# Nanobody design against an Hpt domain-containing protein

The target is an Hpt domain-containing protein from Celeribacter sp.

Target sequence: MINISSLKTLENEIGYEDFMEVATLFLSEMDEALEKLPQIKDAPAMGDTLHFLKGASLNLGLTEFSELCISGEHHAKLGQIDAIDSAKIAEVYTASRHCLTDYLSGIGNTD

Starting nanobody, numbered sequentially along the chain: QVQLQESGGGLVQAGGSLRLSCAASGNTDDLLLMGWYRQAPGKEREFVAAILWNGRGFYADSVKGRFTISRDNAKNTVYLQMNSLKPEDTAVYYCASIMLGYWGQGTQVTVSS

The two are predicted to dock like this:
């Protein structure tokens, strides 16, 4: 679901406060992209959105979600909007987001 | 894979300026969080600055107000503008994809008094 080791490495390098700002920013931007995803009908726009989601998810260690974004981006590059399961993407994002926010809540209490 | 190549280092007098560049090539699509680190002789590598895809920058306290990180996503290039340089800024500067583990080979910056 998520790669905790990668997240700890980033926190150690840039410090807790900057790490939380980065993580919060990534989450905010991904939330906005997920809200818009069902409404995108333009294949290049869909591709750009999934490309961002792929990159953000890889940087946060959201391995399962990133695989869906990779597949969706591939379909968008081929103009195959109807092959992209936006509902599944949102479902996996929600689960991945929950795992990440649980982790973030825990480091404030145990670190 | 991604390759990172630094340039722009050199010798400069204290108070001077340098601009470092980090050109990325290969599969660069996932380089959302890029950064600069430095390592002086006999010291551990330290964080200098980071930049997100949207231009939001983060800085070590030792360089705040003097260094500015920026990026040109169309050119896959990250820049470090270093102003008001001090002898303690002397180090090898490394460009990195912080979360993905890609590193450049480094560029030497030497600040003389």
């Amino acid at each position: 679901m998520i790669n905790i080791s990668s997240l700890k490495t980033l926190e150690n390098e840039i410090g807790y406060e900057d790490f939380m700002e980065v993580a919060t920013l990534f989450l905010s931007e991904m939330d906005e992209a997920l809200e818009k995803l069902p409404q995108i009908k333009d294949a290049p726009a869909m591709g750009d959105t999934l490309h961002f989601l792929k990159g953000a998810s890889l940087n946060l260690g959201l391995t399962e979600f990133s695989e869906l974004c990779i597949s969706g981006e591939h379909h968008a590059k081929l103009g195959q909007i109807d092959a992209i399961d936006s509902a599944k993407i949102a479902e996996v994002y929600t689960a991945s987001r929950h795992c990440l926010t649980d982790y973030l809540s825990g480091i404030g209490n145990t670190d | 894979q991604v390759q990172l190549q630094e340039s722009g280092g050199g010798l400069v007098q204290a108070g001077g300026s340098l601009r470092l560049s980090c050109a990325a090539s290969g599969n660069t699509d996932d380089l959302l969080l890029m950064g600069w680190y430095r390592q002086a002789p006999g010291k551990e590598r330290e964080f200098v600055a980071a930049i997100l895809w949207n231009g939001r920058g983060f800085y070590a306290d030792s360089v705040k107000g003097r260094f500015t990180i920026s990026r040109d996503n169309a050119k896959n290039t990250v820049y470090l503008q270093m102003n008001s340089l001090k002898p303690e800024d002397t180090a090898v500067y490394y460009c990195a994809s912080i979360m993905l583990g890609y590193w450049g080979q480094g560029t030497q910056v030497t600040v003389s008094s």

All structures and effects on binding described here are computed by a prediction model, not measured in a laboratory.

Variant 1. With the starting nanobody as the working design and baseline, Phe58 to Asp in CDR2 lowers predicted affinity. The phenylalanine rests against the target's Asp18 and Val22, whereas the aspartate variant cannot be placed on the target with confidence. The likely cost is twofold: Val22 loses its nonpolar cover, and a negative charge arrives beside Asp18.

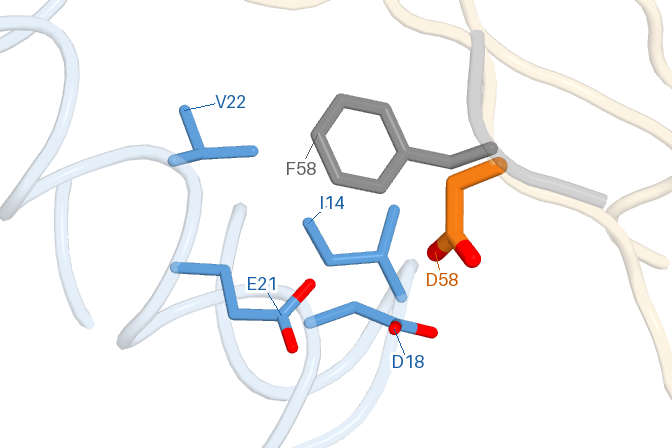
Phe58 to Asp near target Ile14, Asp18, Glu21 and Val22, with the old side chain gray, the new one orange and target residues blue. Only one of the repeated predictions is pictured each time, with dashes for its possible hydrogen bonds; the text follows the consensus of the predictions, so the two can differ.

Variant 2. For Leu33 to Lys in CDR1, the computed verdict is unfavorable. Leucine sits against the target's Leu10, and with lysine the model finds no reliable binding arrangement. Burying a charge beside a hydrocarbon side chain means giving up water for little in return, which may explain the result.

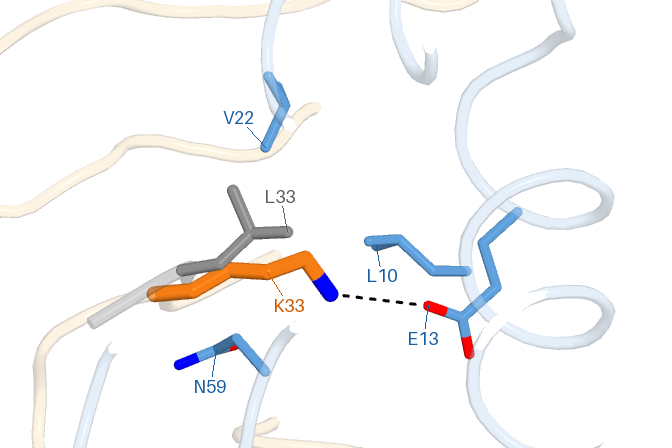
Leu33 to Lys, shown with target Leu10, Glu13, Val22 and Asn59.

Variant 3. If Ile98 to Tyr in CDR3 is tested, it should come out level with the working design. Isoleucine only grazes the target's Leu10 and Glu13, while tyrosine lies against its Thr9. Elsewhere, binder Leu32 picks up target Phe52, and binder Leu100 picks up target Leu58. Extra contacts do not automatically improve a prediction, and Ile98 stays.

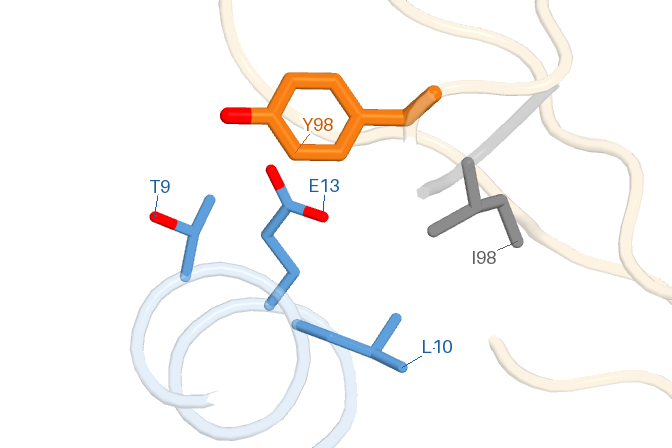
Ile98 to Tyr beside target Thr9, Leu10 and Glu13.

Variant 4. There is reason to expect that Leu33 to Asn weakens binding. Leucine's contact with target Leu10 again gives way to an uncertain complex. Asparagine is uncharged and close to leucine in size, so taken with the lysine result, it suggests that polarity in general suits this site poorly.

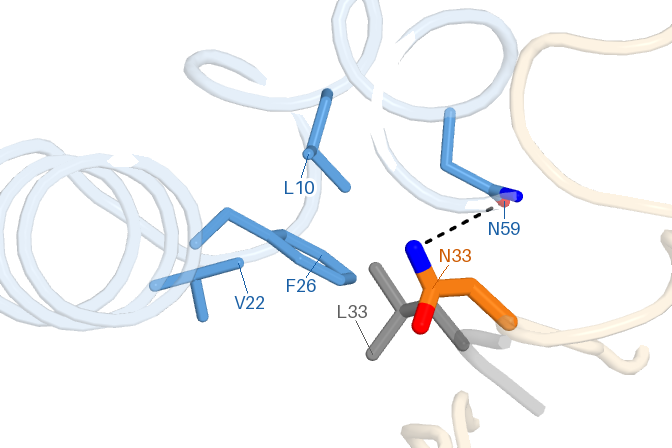
Leu33 to Asn, shown with target Leu10, Val22, Phe26 and Asn59.

Variant 5. Against the working design, Leu32 to Arg in CDR1 keeps predicted affinity near baseline. Leucine fits against the target's Phe26, Gly55 and Ala56, a nonpolar surface that seems an unlikely home for arginine. The variant has no dependable modelled placement, so contacts cannot explain the tie, and it is weak evidence that a charge is tolerated. Leu32 is retained.

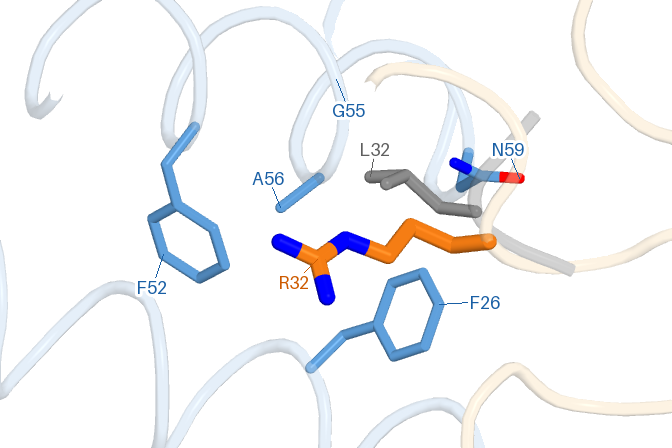
Leu32 to Arg among target Phe26, Phe52, Gly55, Ala56 and Asn59.

Variant 6. The prediction for Leu52 to Trp in CDR2 is unfavorable. Leucine touches the target's Phe26, but with tryptophan the model cannot settle on a complex. Both side chains are hydrophobic, so size or shape is the more probable problem: the rigid double ring may not fit against the target helix.

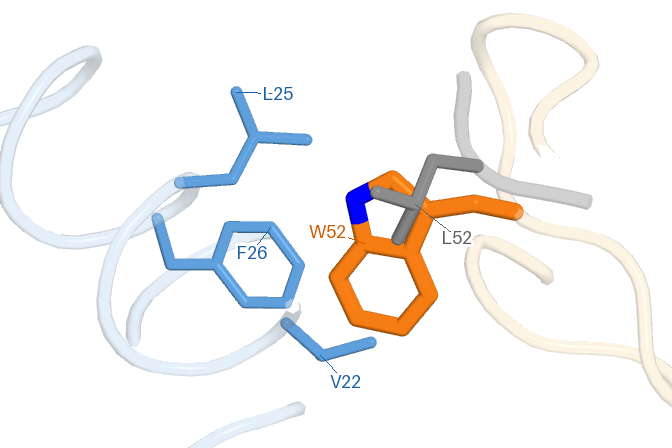
Leu52 to Trp next to target Val22, Leu25 and Phe26.

Variant 7. Put to the test, Met99 to His in CDR3 should finish about even with the working design. Histidine meets the same target residues as methionine: Ser6, Leu10 and Asn59. This partly polar patch appears to accept the ring without rewarding it, and the substitution is not kept.

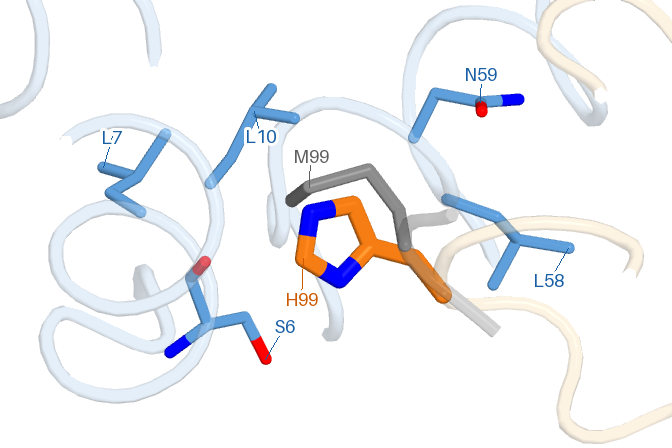
Met99 to His, shown with target Ser6, Leu7, Leu10, Leu58 and Asn59.

Variant 8. Leu33 to Phe is expected to strengthen binding. The ring preserves leucine's contact with target Leu10 and extends to target Val22. Where lysine and asparagine fare poorly, a larger nonpolar group plausibly fills the space between these hydrophobic residues. Binder Leu32 and Leu100 also gain target Phe52 and Leu58, respectively, though the same gains bring no benefit in variant 3. Phe33 enters the working design.

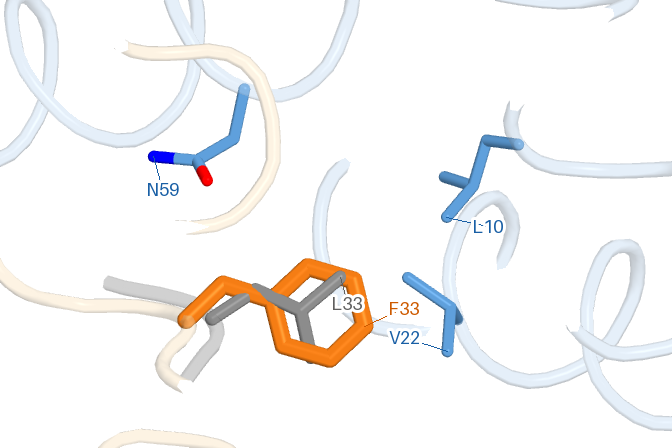
Leu33 to Phe beside target Leu10, Val22 and Asn59.

Variant 9. Relative to the working design, now carrying Phe33, Asp29 to Gln in CDR1 leaves predicted affinity about unchanged. Either residue leans on the target's His51 and forms a backbone hydrogen bond with it, and glutamine adds a side-chain hydrogen bond. Such a bond often just replaces one to water, which could be why it earns nothing. Asp29 remains.

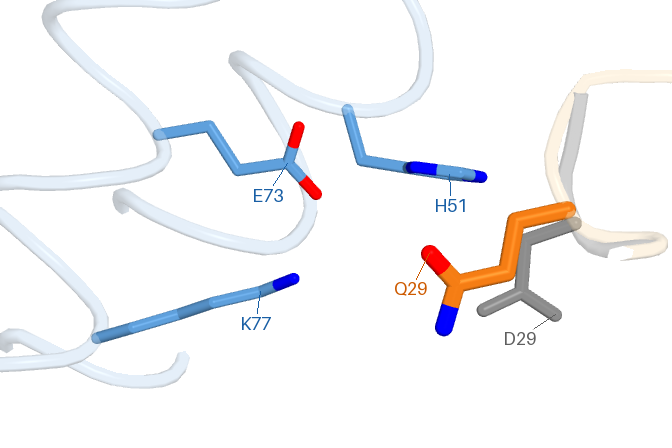
Asp29 to Gln, shown with target His51, Glu73 and Lys77.

Variant 10. The computed effect of Arg56 to Asn in CDR2 is neutral. Arginine forms a salt bridge with the target's Glu21, which the shorter, uncharged asparagine scarcely reaches. The bridge therefore seems to contribute little overall, as is common for charge pairs that water can get to. The working design keeps Arg56.

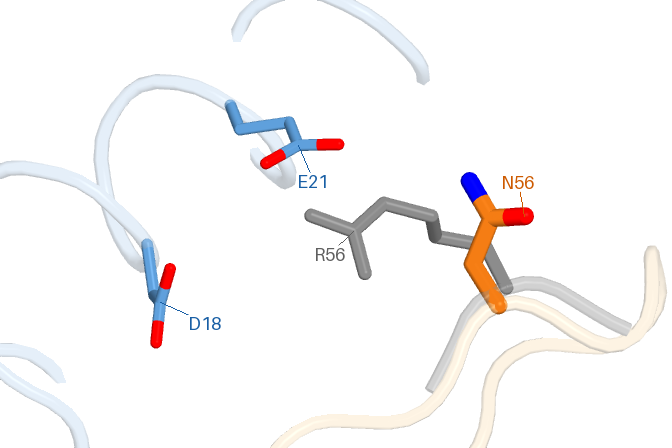
Arg56 to Asn near target Asp18 and Glu21.

Variant 11. In a test, Leu32 to Ile should fall behind the working design. Leucine now nestles among the target's Phe26, Phe52, Gly55 and Ala56, while the isoleucine variant yields no trustworthy complex. The two are isomers, but isoleucine branches closer to the backbone, which may be awkward against this flat stretch of helix. Arginine also lacks that early branch, although its uncertain tie offers only thin support for the idea.

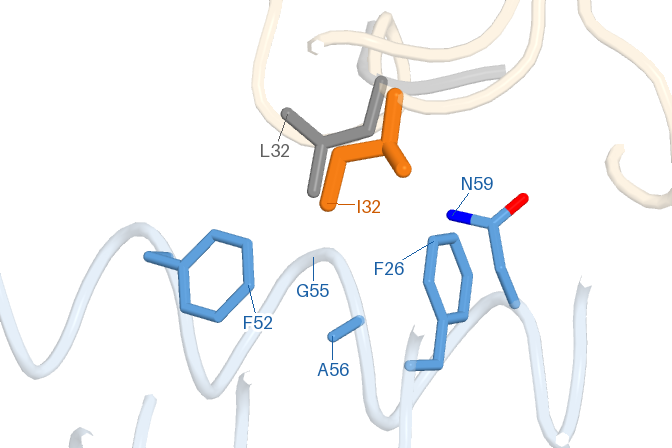
Leu32 to Ile among target Phe26, Phe52, Gly55, Ala56 and Asn59.

Variant 12. Ile98 to His is expected to make binding neither stronger nor weaker. Isoleucine here just brushes the target's Leu10 and Asn59, whereas histidine contacts its Thr9 and hydrogen bonds to its Glu13. As with tyrosine, reaching more of the target from this position brings no predicted advantage, and histidine is not adopted.

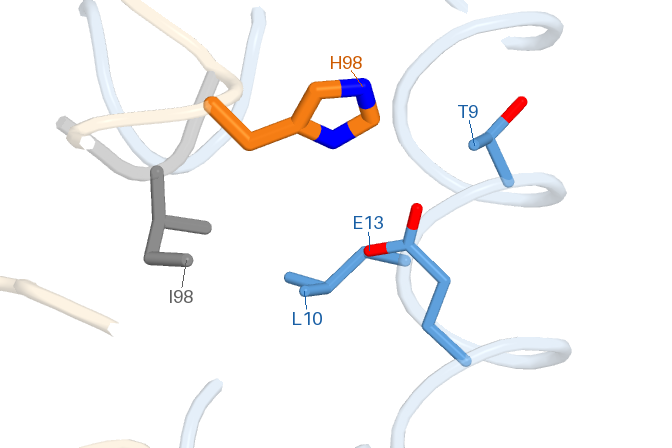
Ile98 to His beside target Thr9, Leu10 and Glu13.

Variant 13. With the working design as the reference, Met99 to Gly holds predicted affinity at roughly baseline. Methionine lies against the target's Ser6, Leu10, Asn59 and Leu60, while glycine comes only within faint reach of its Leu58 and Asn59. Since removing the side chain costs so little, methionine may be gaining little from its contacts, perhaps because ordering such a flexible chain has its own price. Glycine is not carried forward.

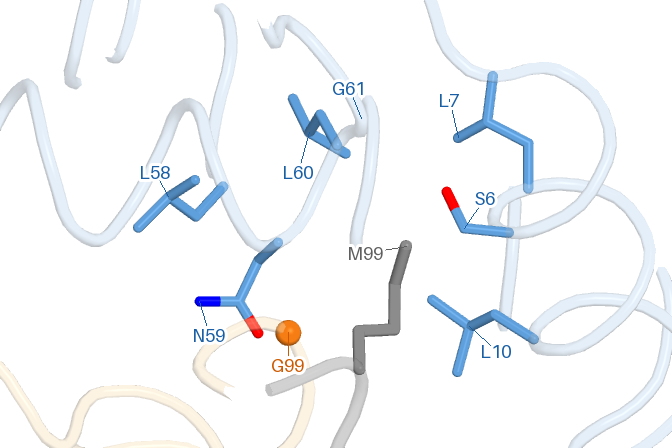
Met99 to Gly, shown with target Ser6, Leu7, Leu10, Leu58, Asn59, Leu60 and Gly61.

Variant 14. The computed verdict on Met99 to Leu is strongly favorable. Leucine keeps the target's Ser6, Leu10 and Asn59, trades its Leu60 for Leu7, and adds a backbone hydrogen bond to Ser6. Farther away, binder Asp30 gains contact with target Gly55 and a backbone hydrogen bond to target Asn59, while binder Leu52 meets target Leu25. Given the ties with histidine and glycine, leucine's compact, branched, nonpolar shape may be what seats the nanobody better. Leu99 joins Phe33 in the working design.

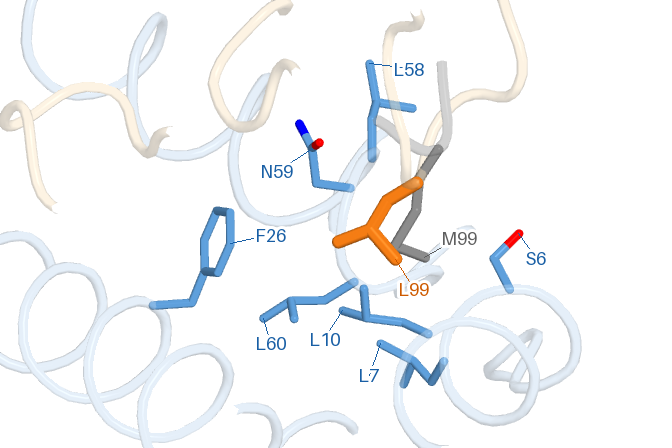
Met99 to Leu among target Ser6, Leu7, Leu10, Phe26, Leu58, Asn59 and Leu60.

Variant 15. If Ile98 to Pro is tested, it should come out far ahead of the working design. Isoleucine hardly touches target Leu10, proline only skims target Ser6 and Leu10, and binder Leu52 actually loses target Val22 and Phe26. The contacts do not account for the gain. Proline restricts the backbone, as tyrosine and histidine do not, so it may hold CDR3 in a shape that presents the neighboring Leu99 well. Pro98 is carried forward.

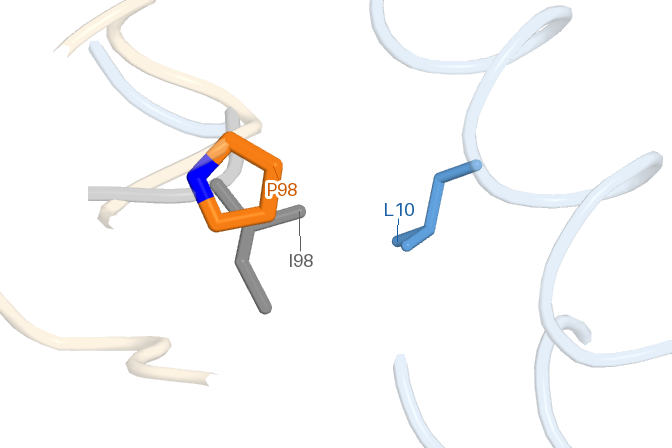
Ile98 to Pro next to target Leu10.

Variant 16. There is reason to expect that Phe58 to Asn makes binding much weaker. The ring spans the target's Asp18, Glu21 and Val22, and with asparagine no convincing complex emerges. Because asparagine is neutral, charge repulsion is unlikely to be the whole story behind the earlier aspartate result. Both substitutions remove a broad nonpolar face, which is probably what matters. Phe58 stays.

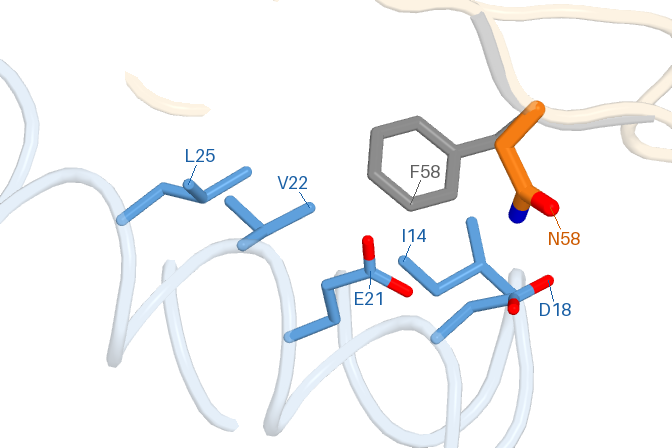
Phe58 to Asn, with the variant laid onto the earlier design's pose near target Ile14, Asp18, Glu21, Val22 and Leu25.

Variant 17. Compared with the working design, Trp53 to Tyr in CDR2 sharply lowers predicted affinity. Tryptophan covers the target's Leu25, Phe26, Glu29 and Phe52, of which tyrosine retains only Phe26. Binder Leu52 regains target Val22, but binder Asp30 loses target Gly55, and binder Leu100 loses target Asn59. The smaller ring seems unable to span the patch, and the effect spreads to other loops. Trp53 is retained.

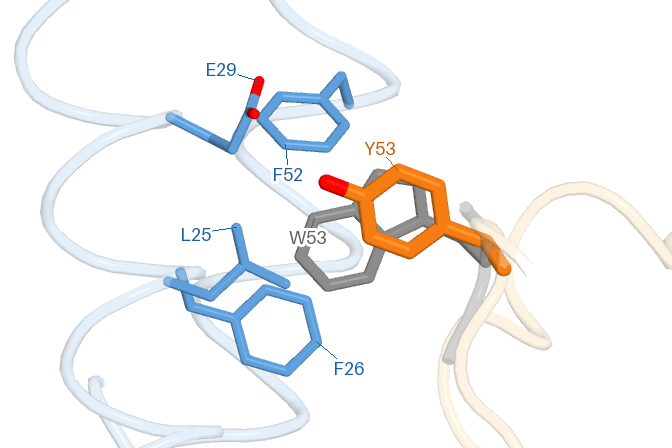
Trp53 to Tyr, shown with target Leu25, Phe26, Glu29 and Phe52.

The best design overall is variant 15, which combines Leu33 to Phe, Ile98 to Pro and Met99 to Leu. It has a confidently modelled interface and is predicted to bind far better than the starting nanobody.

Its sequence: QVQLQESGGGLVQAGGSLRLSCAASGNTDDLLFMGWYRQAPGKEREFVAAILWNGRGFYADSVKGRFTISRDNAKNTVYLQMNSLKPEDTAVYYCASPLLGYWGQGTQVTVSS

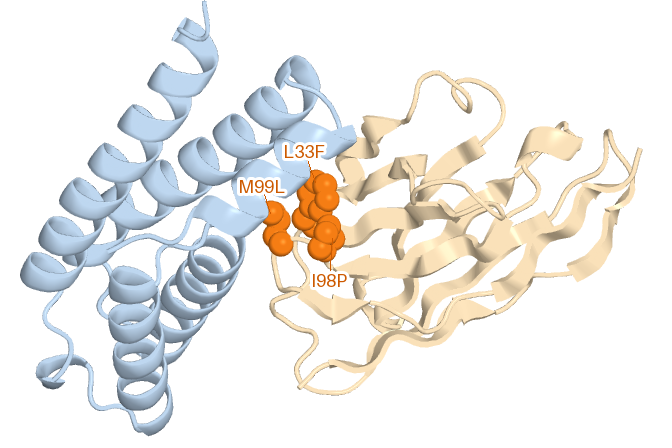
The whole final complex, with the target pale blue, the binder pale orange and the side chains that differ from the start as orange spheres.

For this target, the predictions favor well-fitted nonpolar side chains against its helices. On the binder, that means Phe33 against target Leu10, Val22 and Phe26; Trp53 across target Leu25, Phe26, Glu29 and Phe52; and Phe58 over target Asp18, Glu21 and Val22. Leucine is preferred at binder position 99, beside target Leu7 and Leu10, and is worth keeping at positions 32 and 52. Proline is favored at 98, possibly for loop shape.

The polar contacts that were varied appear to matter less: the binder's Arg56 salt bridge is dispensable in the model, and extra hydrogen bonds from positions 29 and 98 bring no gain. Binder Asp30 pairs with target Lys54, and framework Tyr37 hydrogen bonds to target Glu13, but neither is substituted, so their worth is unknown. The predictions argue against small polar or charged residues at binder positions 33 and 58, isoleucine at 32, tryptophan's bulk at 52, and shrinking the ring at 53.